The site on this HEPN domain-containing protein poses a mixed chemical problem. Its helices and loops expose aromatic rings among acidic and basic side chains, and a binder that covers the rings must also accommodate the charges beside them. Every structure and effect on binding described here is a model's prediction, and none is a measurement.

Target sequence: MRVSPICFSLSGRGRLRDGHMARRHADWLAQARRDLKAARDSLADGNYEWCAFQAQQAAEKALKALLRFHHREIHGHTLVRLLKQIEDIGPIPADLPAMARELDRHYIQPRYPNAFAEGYPGEFYDEETATRCLRYAEEILAFVENRIG

Starting design, an 86-residue minibinder: QRISLAELQYYFENGKIDGYLAAIGVSEEDRPIVLAKFKEIAEKYPDDDDMIDEINDFLIENDLPDIPSAFLDEGARKLRKYLLSQ

Here is the predicted structure of the unmutated complex.
């Protein structure tokens, strides 16, 4: 069997640094939208743990896209830390930090199989929690899109 | 049936990178190519955060899920150890 190369050369062609920065925020924002769609699909399928996780990932990519749009170095990975960095650029809606804290709470639990087997939090996710996470991610993405637009 | 998030994290953090790549949608044919690229990045970027940023840029450029930040406390160092032992 002949292994076809992945099209790295097409996607990895050299980019001008200034154009690369502009395209990188757009790439991250596009991925945020893909994660949000995946979260909606997970909710529809009853995969509430995945919905909450994908909602957090969408919000994280959106906030990173906003920081890249403003040419800021990104420090840390939690939504709360990213929002603090965005506050240095300008005011944020007063309720966004609480949404970020809630979404950050739904990261994957510690990496022990017994935690998974003996009451891993994913066993207790329900539709109401997943719907709330999705709504918060939609609001964070809308905030970002408004600031970039 | 999608695997659980705990299983996905377990694959990544315990050096089962082939299983991780399968779970995020990399075909069996493409996995060696992706692993070779990861190794190239690990060799080029001695800082773990820089390595992860470049790996995630590569994943996103190829329409693959990036590595979640929740996996990266100790996982970046373990990933580098695995890649450089190949």
């Amino acid at each position: 069997m002949r292994v076809s190369p992945i099209c790295f050369s097409l996607s990895g062609r050299g980019r001008l640094r200034d154009g690369h920065m502009a395209r990188r925020h757009a790439d991250w924002l596009a991925q945020a939208r893909r994660d949000l769609k995946a979260a909606r699909d997970s909710l529809a399928d009853g995969n509430y743990e995945w919905c909450a996780f994908q909602a957090q990932q969408a919000a994280e990519k959106a906030l990173k896209a906003l920081l890249r749009f403003h040419h800021r170095e990104i420090h840390g990975h939690t939504l709360v830390r990213l929002l603090k960095q965005i506050e240095d650029i300008g005011p944020i809606p007063a309720d966004l930090p609480a949404m970020a804290r809630e979404l950050d709470r739904h990261y994957i639990q510690p990496r022990y199989p017994n935690a998974f087997a003996e009451g891993y939090p994913g066993e207790f996710y329900d539709e109401e929690t997943a719907t709330r996470c999705l709504r918060y991610a939609e609001e964070i993405l809308a905030f970002v899109e408004n600031r970039i637009g | 049936q999608r695997i659980s998030l705990a299983e996905l994290q377990y694959y990544f953090e315990n050096g089962k990178i082939d299983g991780y790549l399968a779970a995020i949608g990399v075909s069996e044919e493409d996995r060696p190519i992706v692993l070779a690229k990861f190794k190239e990045i690990a060799e080029k970027y001695p800082d773990d955060d820089d390595m992860i940023d470049e790996i995630n840029d590569f994943l996103i450029e190829n329409d693959l899920p990036d590595i979640p930040s929740a996996f990266l406390d100790e996982g970046a160092r373990k990933l580098r150890k695995y890649l450089l032992s190949q």

Edits are always to the binder, and the first mutant is compared with the starting design, our initial running best.

## Mutant 1: positions 6, 30, 33 and 66

Ala6Glu, Asp30Ile, Ile33Glu and Asp66Pro are together predicted to be very damaging. Ala6 in helix 1 and Ile33 in helix 3 had touched the target's Phe116 and Phe8, while Asp30 had no steady partner. The edits put charges against those rings and remove the salt bridge from Asp66, in a loop, to target Lys61. No reliable pose emerges, and the blame cannot be apportioned.

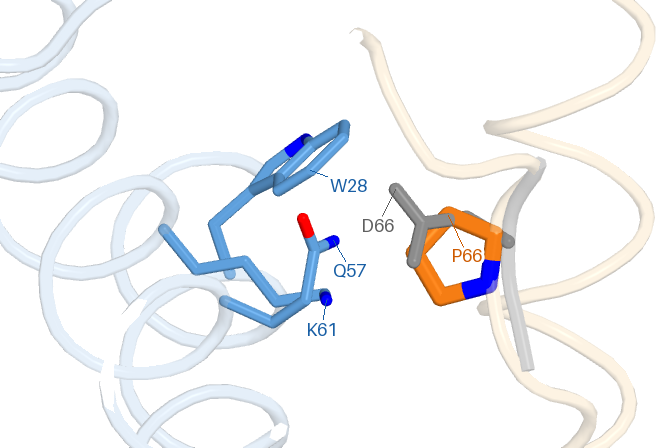
Asp66Pro overlaid on the earlier pose near target Trp28, Gln57 and Lys61, with the old side chain gray, the new one orange and target residues blue. Only one of the repeated predictions is pictured each time, with dashes for its possible hydrogen bonds; only those that persist from model to model count as bonds in the text.

## Mutant 2: positions 2, 66 and 70

The combination of Arg2Tyr, Asp66Ser and Ala70Thr is predicted to be neutral, and is not kept. Near the N terminus, Tyr2 gives up arginine's hydrogen bond to target Ser42 and only grazes Trp50. Thr70 in helix 5 rests on target Tyr107 as alanine did. Ser66 hydrogen-bonds to target Lys61, suggesting that a neutral acceptor can sometimes replace the salt bridge.

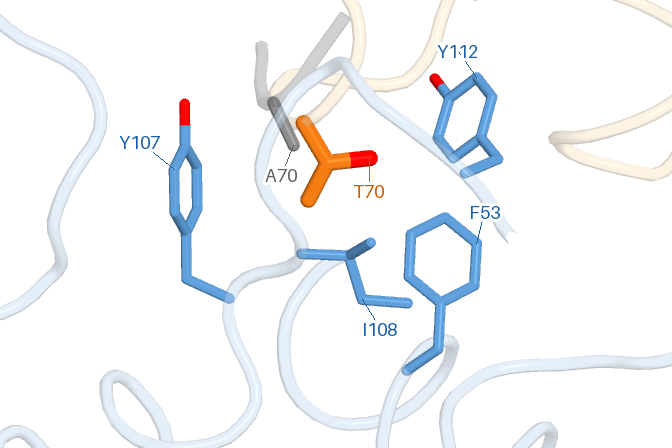
Ala70Thr beside target Phe53, Tyr107, Ile108 and Tyr112.

## Mutant 3: position 7

Glu7Ala is expected to hurt. This helix 1 glutamate has no steady target partner, so the contacts do not explain why the pose becomes uncertain.

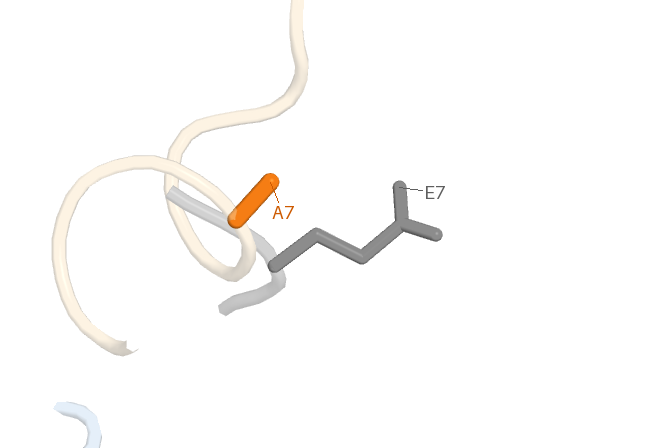
Glu7Ala, with no target residue close enough to draw.

## Mutant 4: positions 6, 33 and 71

With Ala6Asn, Ile33Lys and Phe71Pro, the design is predicted to bind more weakly and has no dependable pose. Polar groups replace the nonpolar ones against target Phe116 and Phe8. Phe71 made no lasting contact, but proline there may distort helix 5.

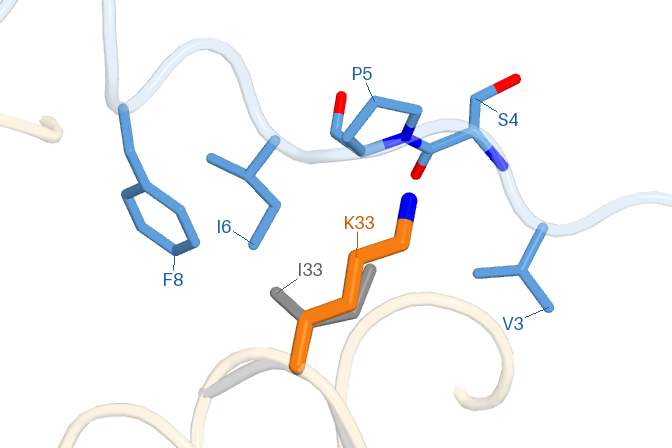
Ile33Lys overlaid on the earlier pose near target Pro5, Ile6 and Phe8.

## Mutant 5: positions 9, 54, 61 and 66

Gln9Glu, Glu54Asp, Glu61Met and Asp66Ser are predicted to be strongly deleterious, leaving the placement unresolved. Gln9 in helix 1 had leaned on target Ile108, whereas the two helix 4 glutamates lacked steady partners. Ser66 was tolerated earlier, so the other edits, or the combination, seem likelier causes.

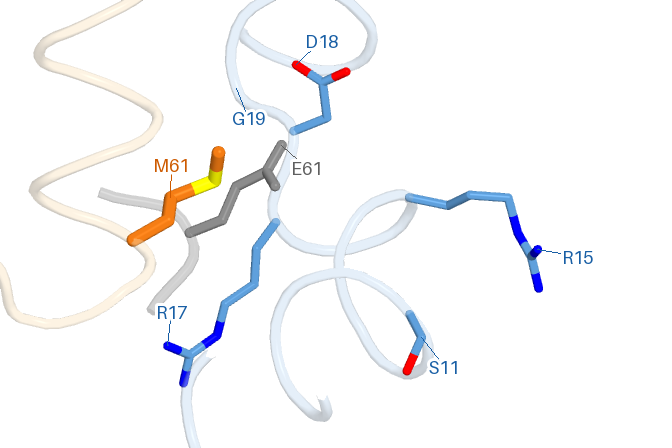
Glu61Met near target Arg15, Arg17 and Asp18.

## Mutant 6: position 5

Leu5Phe is predicted to be harmful. Leu5, in helix 1, nestles among target Glu49, Trp50, Phe53 and Ile108, with a backbone hydrogen bond to Glu49. Phenylalanine yields no convincing pose, perhaps because a rigid ring fits that space poorly.

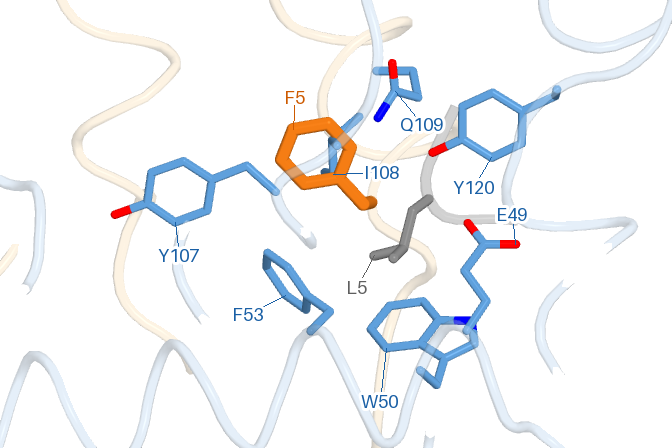
Leu5Phe overlaid on the earlier pose among target Glu49, Trp50, Phe53 and Ile108.

## Mutant 7: positions 61, 70 and 74

Glu61Ala, Ala70Pro and Glu74Ile are predicted to be beneficial, and this becomes the running best. Neither glutamate had a steady partner. Now the Ala61 backbone hydrogen-bonds to target Arg17, and Ile74 in helix 5 lies against target Arg111, whose aliphatic stem can suit a nonpolar neighbor. Pro70 retains the contact with target Tyr107. The binder also shifts, with its Ile33 and Phe58 exchanging target Phe8 for Leu16, so no one edit earns the credit.

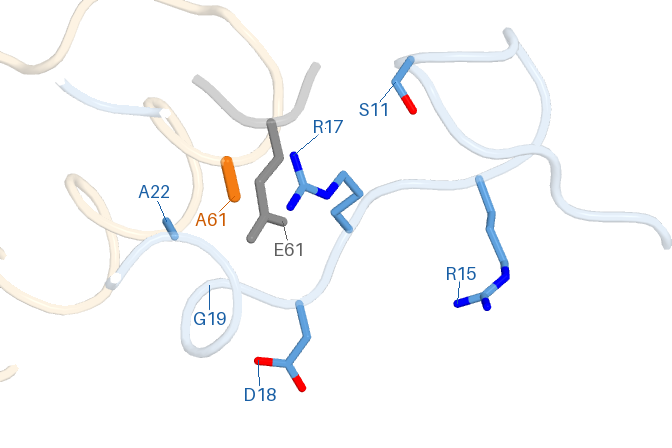
Glu61Ala near target Arg15, Arg17 and Asp18.

## Mutant 8: positions 4, 61, 66 and 71

Ser4Lys, Ala61Glu, Asp66Pro and Phe71Leu are expected to hurt badly. Ser4, just before helix 1, only brushed target Trp50, and Phe71 had no regular partner. Proline cannot reproduce the salt bridge from Asp66 to target Lys61, a plausible cost, although the position 61 reversion may also matter. No trustworthy pose remains.

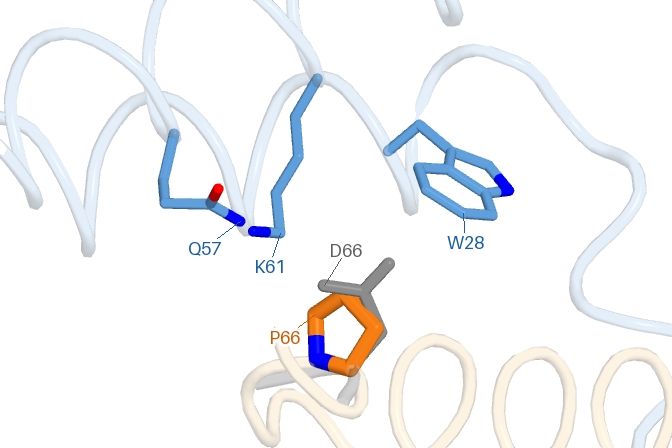
Asp66Pro overlaid on the earlier pose near target Trp28, Gln57 and Lys61.

## Mutant 9: positions 3, 5 and 66

Much weaker binding is predicted for Ile3Ser, Leu5Ala and Asp66Asn, with no settled pose. Ile3 bonds to target Trp50 through its backbone, which serine could in principle preserve. Alanine, however, removes most of the bulk that Leu5 set against target Trp50 and Phe53, while asparagine removes the charge facing target Lys61.

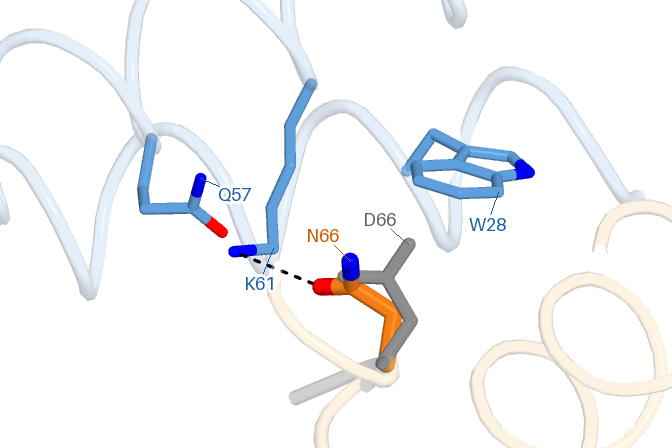
Asp66Asn near target Trp28, Gln57 and Lys61.

## Mutant 10: position 66

Asp66Lys alone is predicted to be severely damaging. The aspartate had touched target Trp28 and paired with Lys61. Reversing its charge presumably turns attraction into repulsion, and the model can no longer place the binder with confidence.

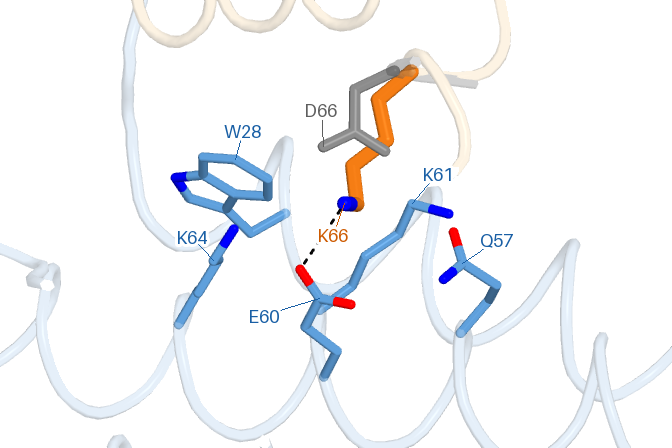
Asp66Lys near target Trp28, Glu60, Lys61 and Lys64.

## Mutant 11: position 9

Gln9Asp is predicted to be harmless, with no gain to carry forward. Glutamine skimmed target residues Gln109 to Arg111, and aspartate merely skims Pro113. The shifted pose adds salt bridges from binder Asp53 and Glu54 to target Lys64 and Arg24, but brings Asp66 near target Asp35. These effects may cancel.

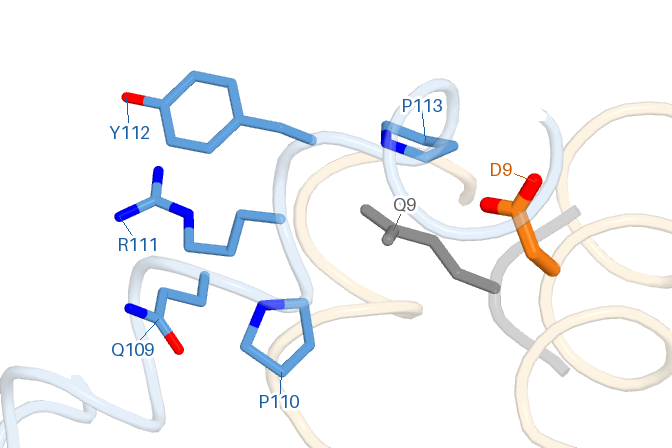
Gln9Asp beside the target loop from Gln109 to Pro113.

## Mutant 12: positions 7, 9 and 66

Glu7Leu, Gln9Glu and Asp66Ile are predicted to be highly deleterious. Glu7 touches target Phe116 in the running best, and position 9 has just tolerated an acid. Isoleucine offers target Lys61 neither charge nor an acceptor, making it a reasonable suspect, but no reliable pose is available to check.

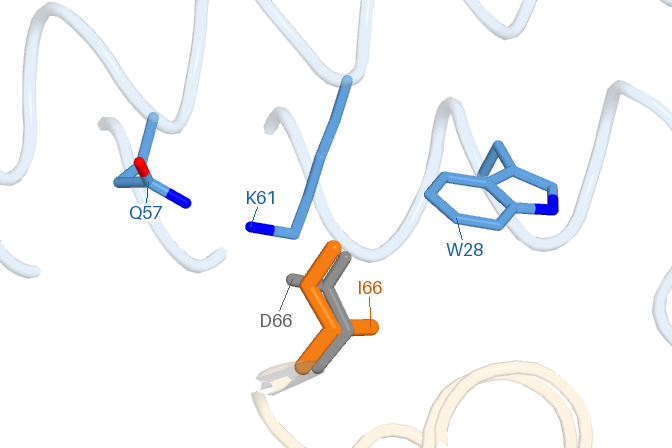
Asp66Ile overlaid on the earlier pose near target Trp28, Gln57 and Lys61.

## Mutant 13: positions 6, 10 and 54

Weaker binding is predicted for Ala6Glu, Tyr10Arg and Glu54Arg, and the pose is uncertain. Ala6 was in slight contact with target Pro113. Tyr10, in helix 1, loses the ring that lay against target Phe116, and Glu54's salt bridge to target Arg23 would become a pairing of like charges. Either change could contribute.

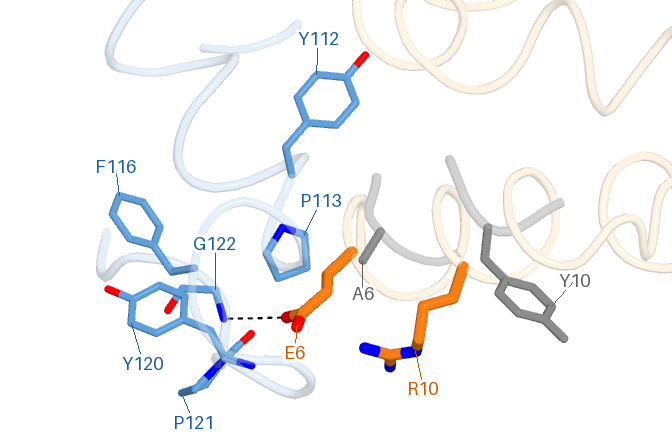
Ala6Glu and Tyr10Arg near target Tyr112, Pro113 and Phe116.

## Mutant 14: positions 4, 9, 13 and 66

Ser4Arg, Gln9Glu, Glu13Ser and Asp66Ser are expected to hurt, and give no clear placement. Positions 4 and 9 were peripheral. The two new serines remove salt bridges, from Glu13 in helix 1 to target Arg111 and from Asp66 to target Lys61. Losing both may be too much.

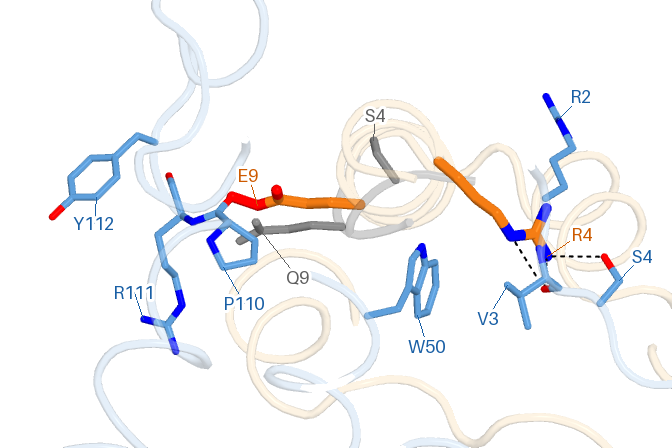
Gln9Glu and Ser4Arg near target Trp50, Pro110, Arg111 and Tyr112.

## Mutant 15: position 7

Glu7Ala is now predicted to be strongly advantageous, and it joins the running best. Glutamate had lain against target Phe116, while alanine has no steady contact. The binder resettles, with Ser69 hydrogen-bonding to target Gln57 and Pro70 reaching target Phe53, although Asp57 loses its salt bridge to target Arg68. Removing a charge beside a ring may permit this seating. The same edit was unfavorable in the starting design, where Glu7 had no steady contact, so its value evidently depends on the background.

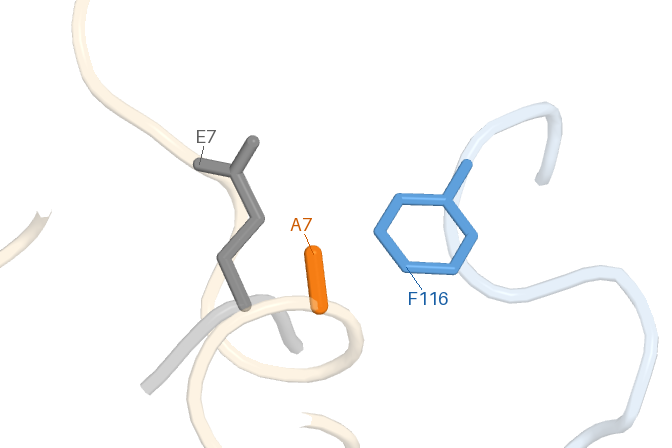
Glu7Ala beside target Phe116.

## Mutant 16: positions 4, 65, 73 and 74

Ser4Glu, Pro65Met, Asp73Glu and Ile74Tyr are predicted to be helpful, and all pass into the running best. These positions had faint or no steady contacts. Glu4 now hydrogen-bonds to the backbone of target Gly119, and Met65, in the loop before helix 5, covers target Trp50. In helix 5, the longer Glu73 hydrogen-bonds to target Tyr107, while Tyr74 meets target Arg111, a natural partner for a ring. Extra reach may be the common benefit, but the pose shifts and no edit is isolated.

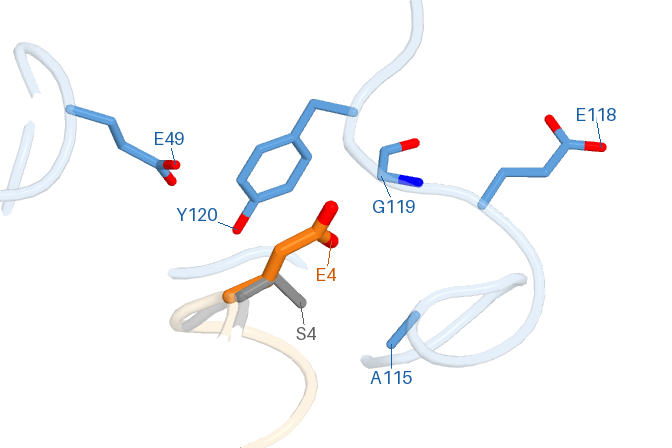
Ser4Glu near target Glu118, Gly119 and Tyr120.

## Mutant 17: position 5

Leu5Gln is predicted to be very harmful. Leucine was seated against target Glu49, Trp50, Phe53 and Gln109. Glutamine is similar in size but probably buries a polar amide against the rings, and no credible pose survives.

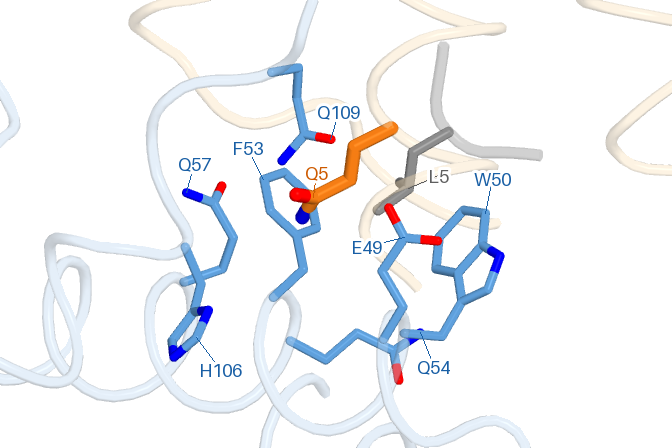
Leu5Gln overlaid on the earlier pose among target Glu49, Trp50, Phe53 and Gln109.

## The resulting design

The best design overall is mutant 16, with a confidently modelled interface and much tighter predicted binding than the start. It carries Ser4Glu, Glu7Ala, Glu61Ala, Pro65Met, Ala70Pro, Asp73Glu and Glu74Tyr.

Final sequence: QRIELAALQYYFENGKIDGYLAAIGVSEEDRPIVLAKFKEIAEKYPDDDDMIDEINDFLIANDLMDIPSPFLEYGARKLRKYLLSQ

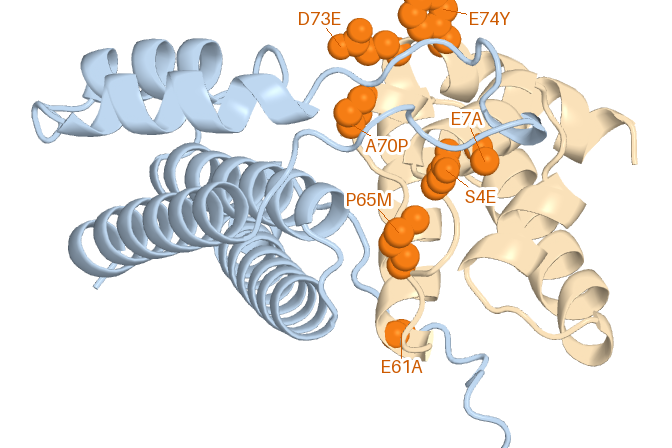
The final complex, with the target pale blue, the binder pale orange and side chains that differ from the start as orange spheres.

## What this target wants

The predictions favor nonpolar cover for the target's Trp50 and Phe53, supplied by binder Leu5, Leu8, Met65, Pro68 and Pro70. Leu5 has the most direct support, since both a ring and an amide fare worse there. Beside target Phe116, they favor a small residue at position 7, at least in the later background, where Ala7 ends up touching the ring alongside Tyr10.

Around this core, the favored design pairs binder Asp66 with target Lys61, despite nearby Asp35, and binder Glu13 and Tyr74 with target Arg111. Binder Ser69 hydrogen-bonds to target Gln57 and Glu60, Glu73 to target Tyr107, and Glu4 to target Gly119, though none of these is tested alone.

The predictions argue against a positive charge at position 66 and against a polar or bulkier replacement for Leu5. More tentatively, they disfavor side chains at 66 that cannot hydrogen-bond to target Lys61.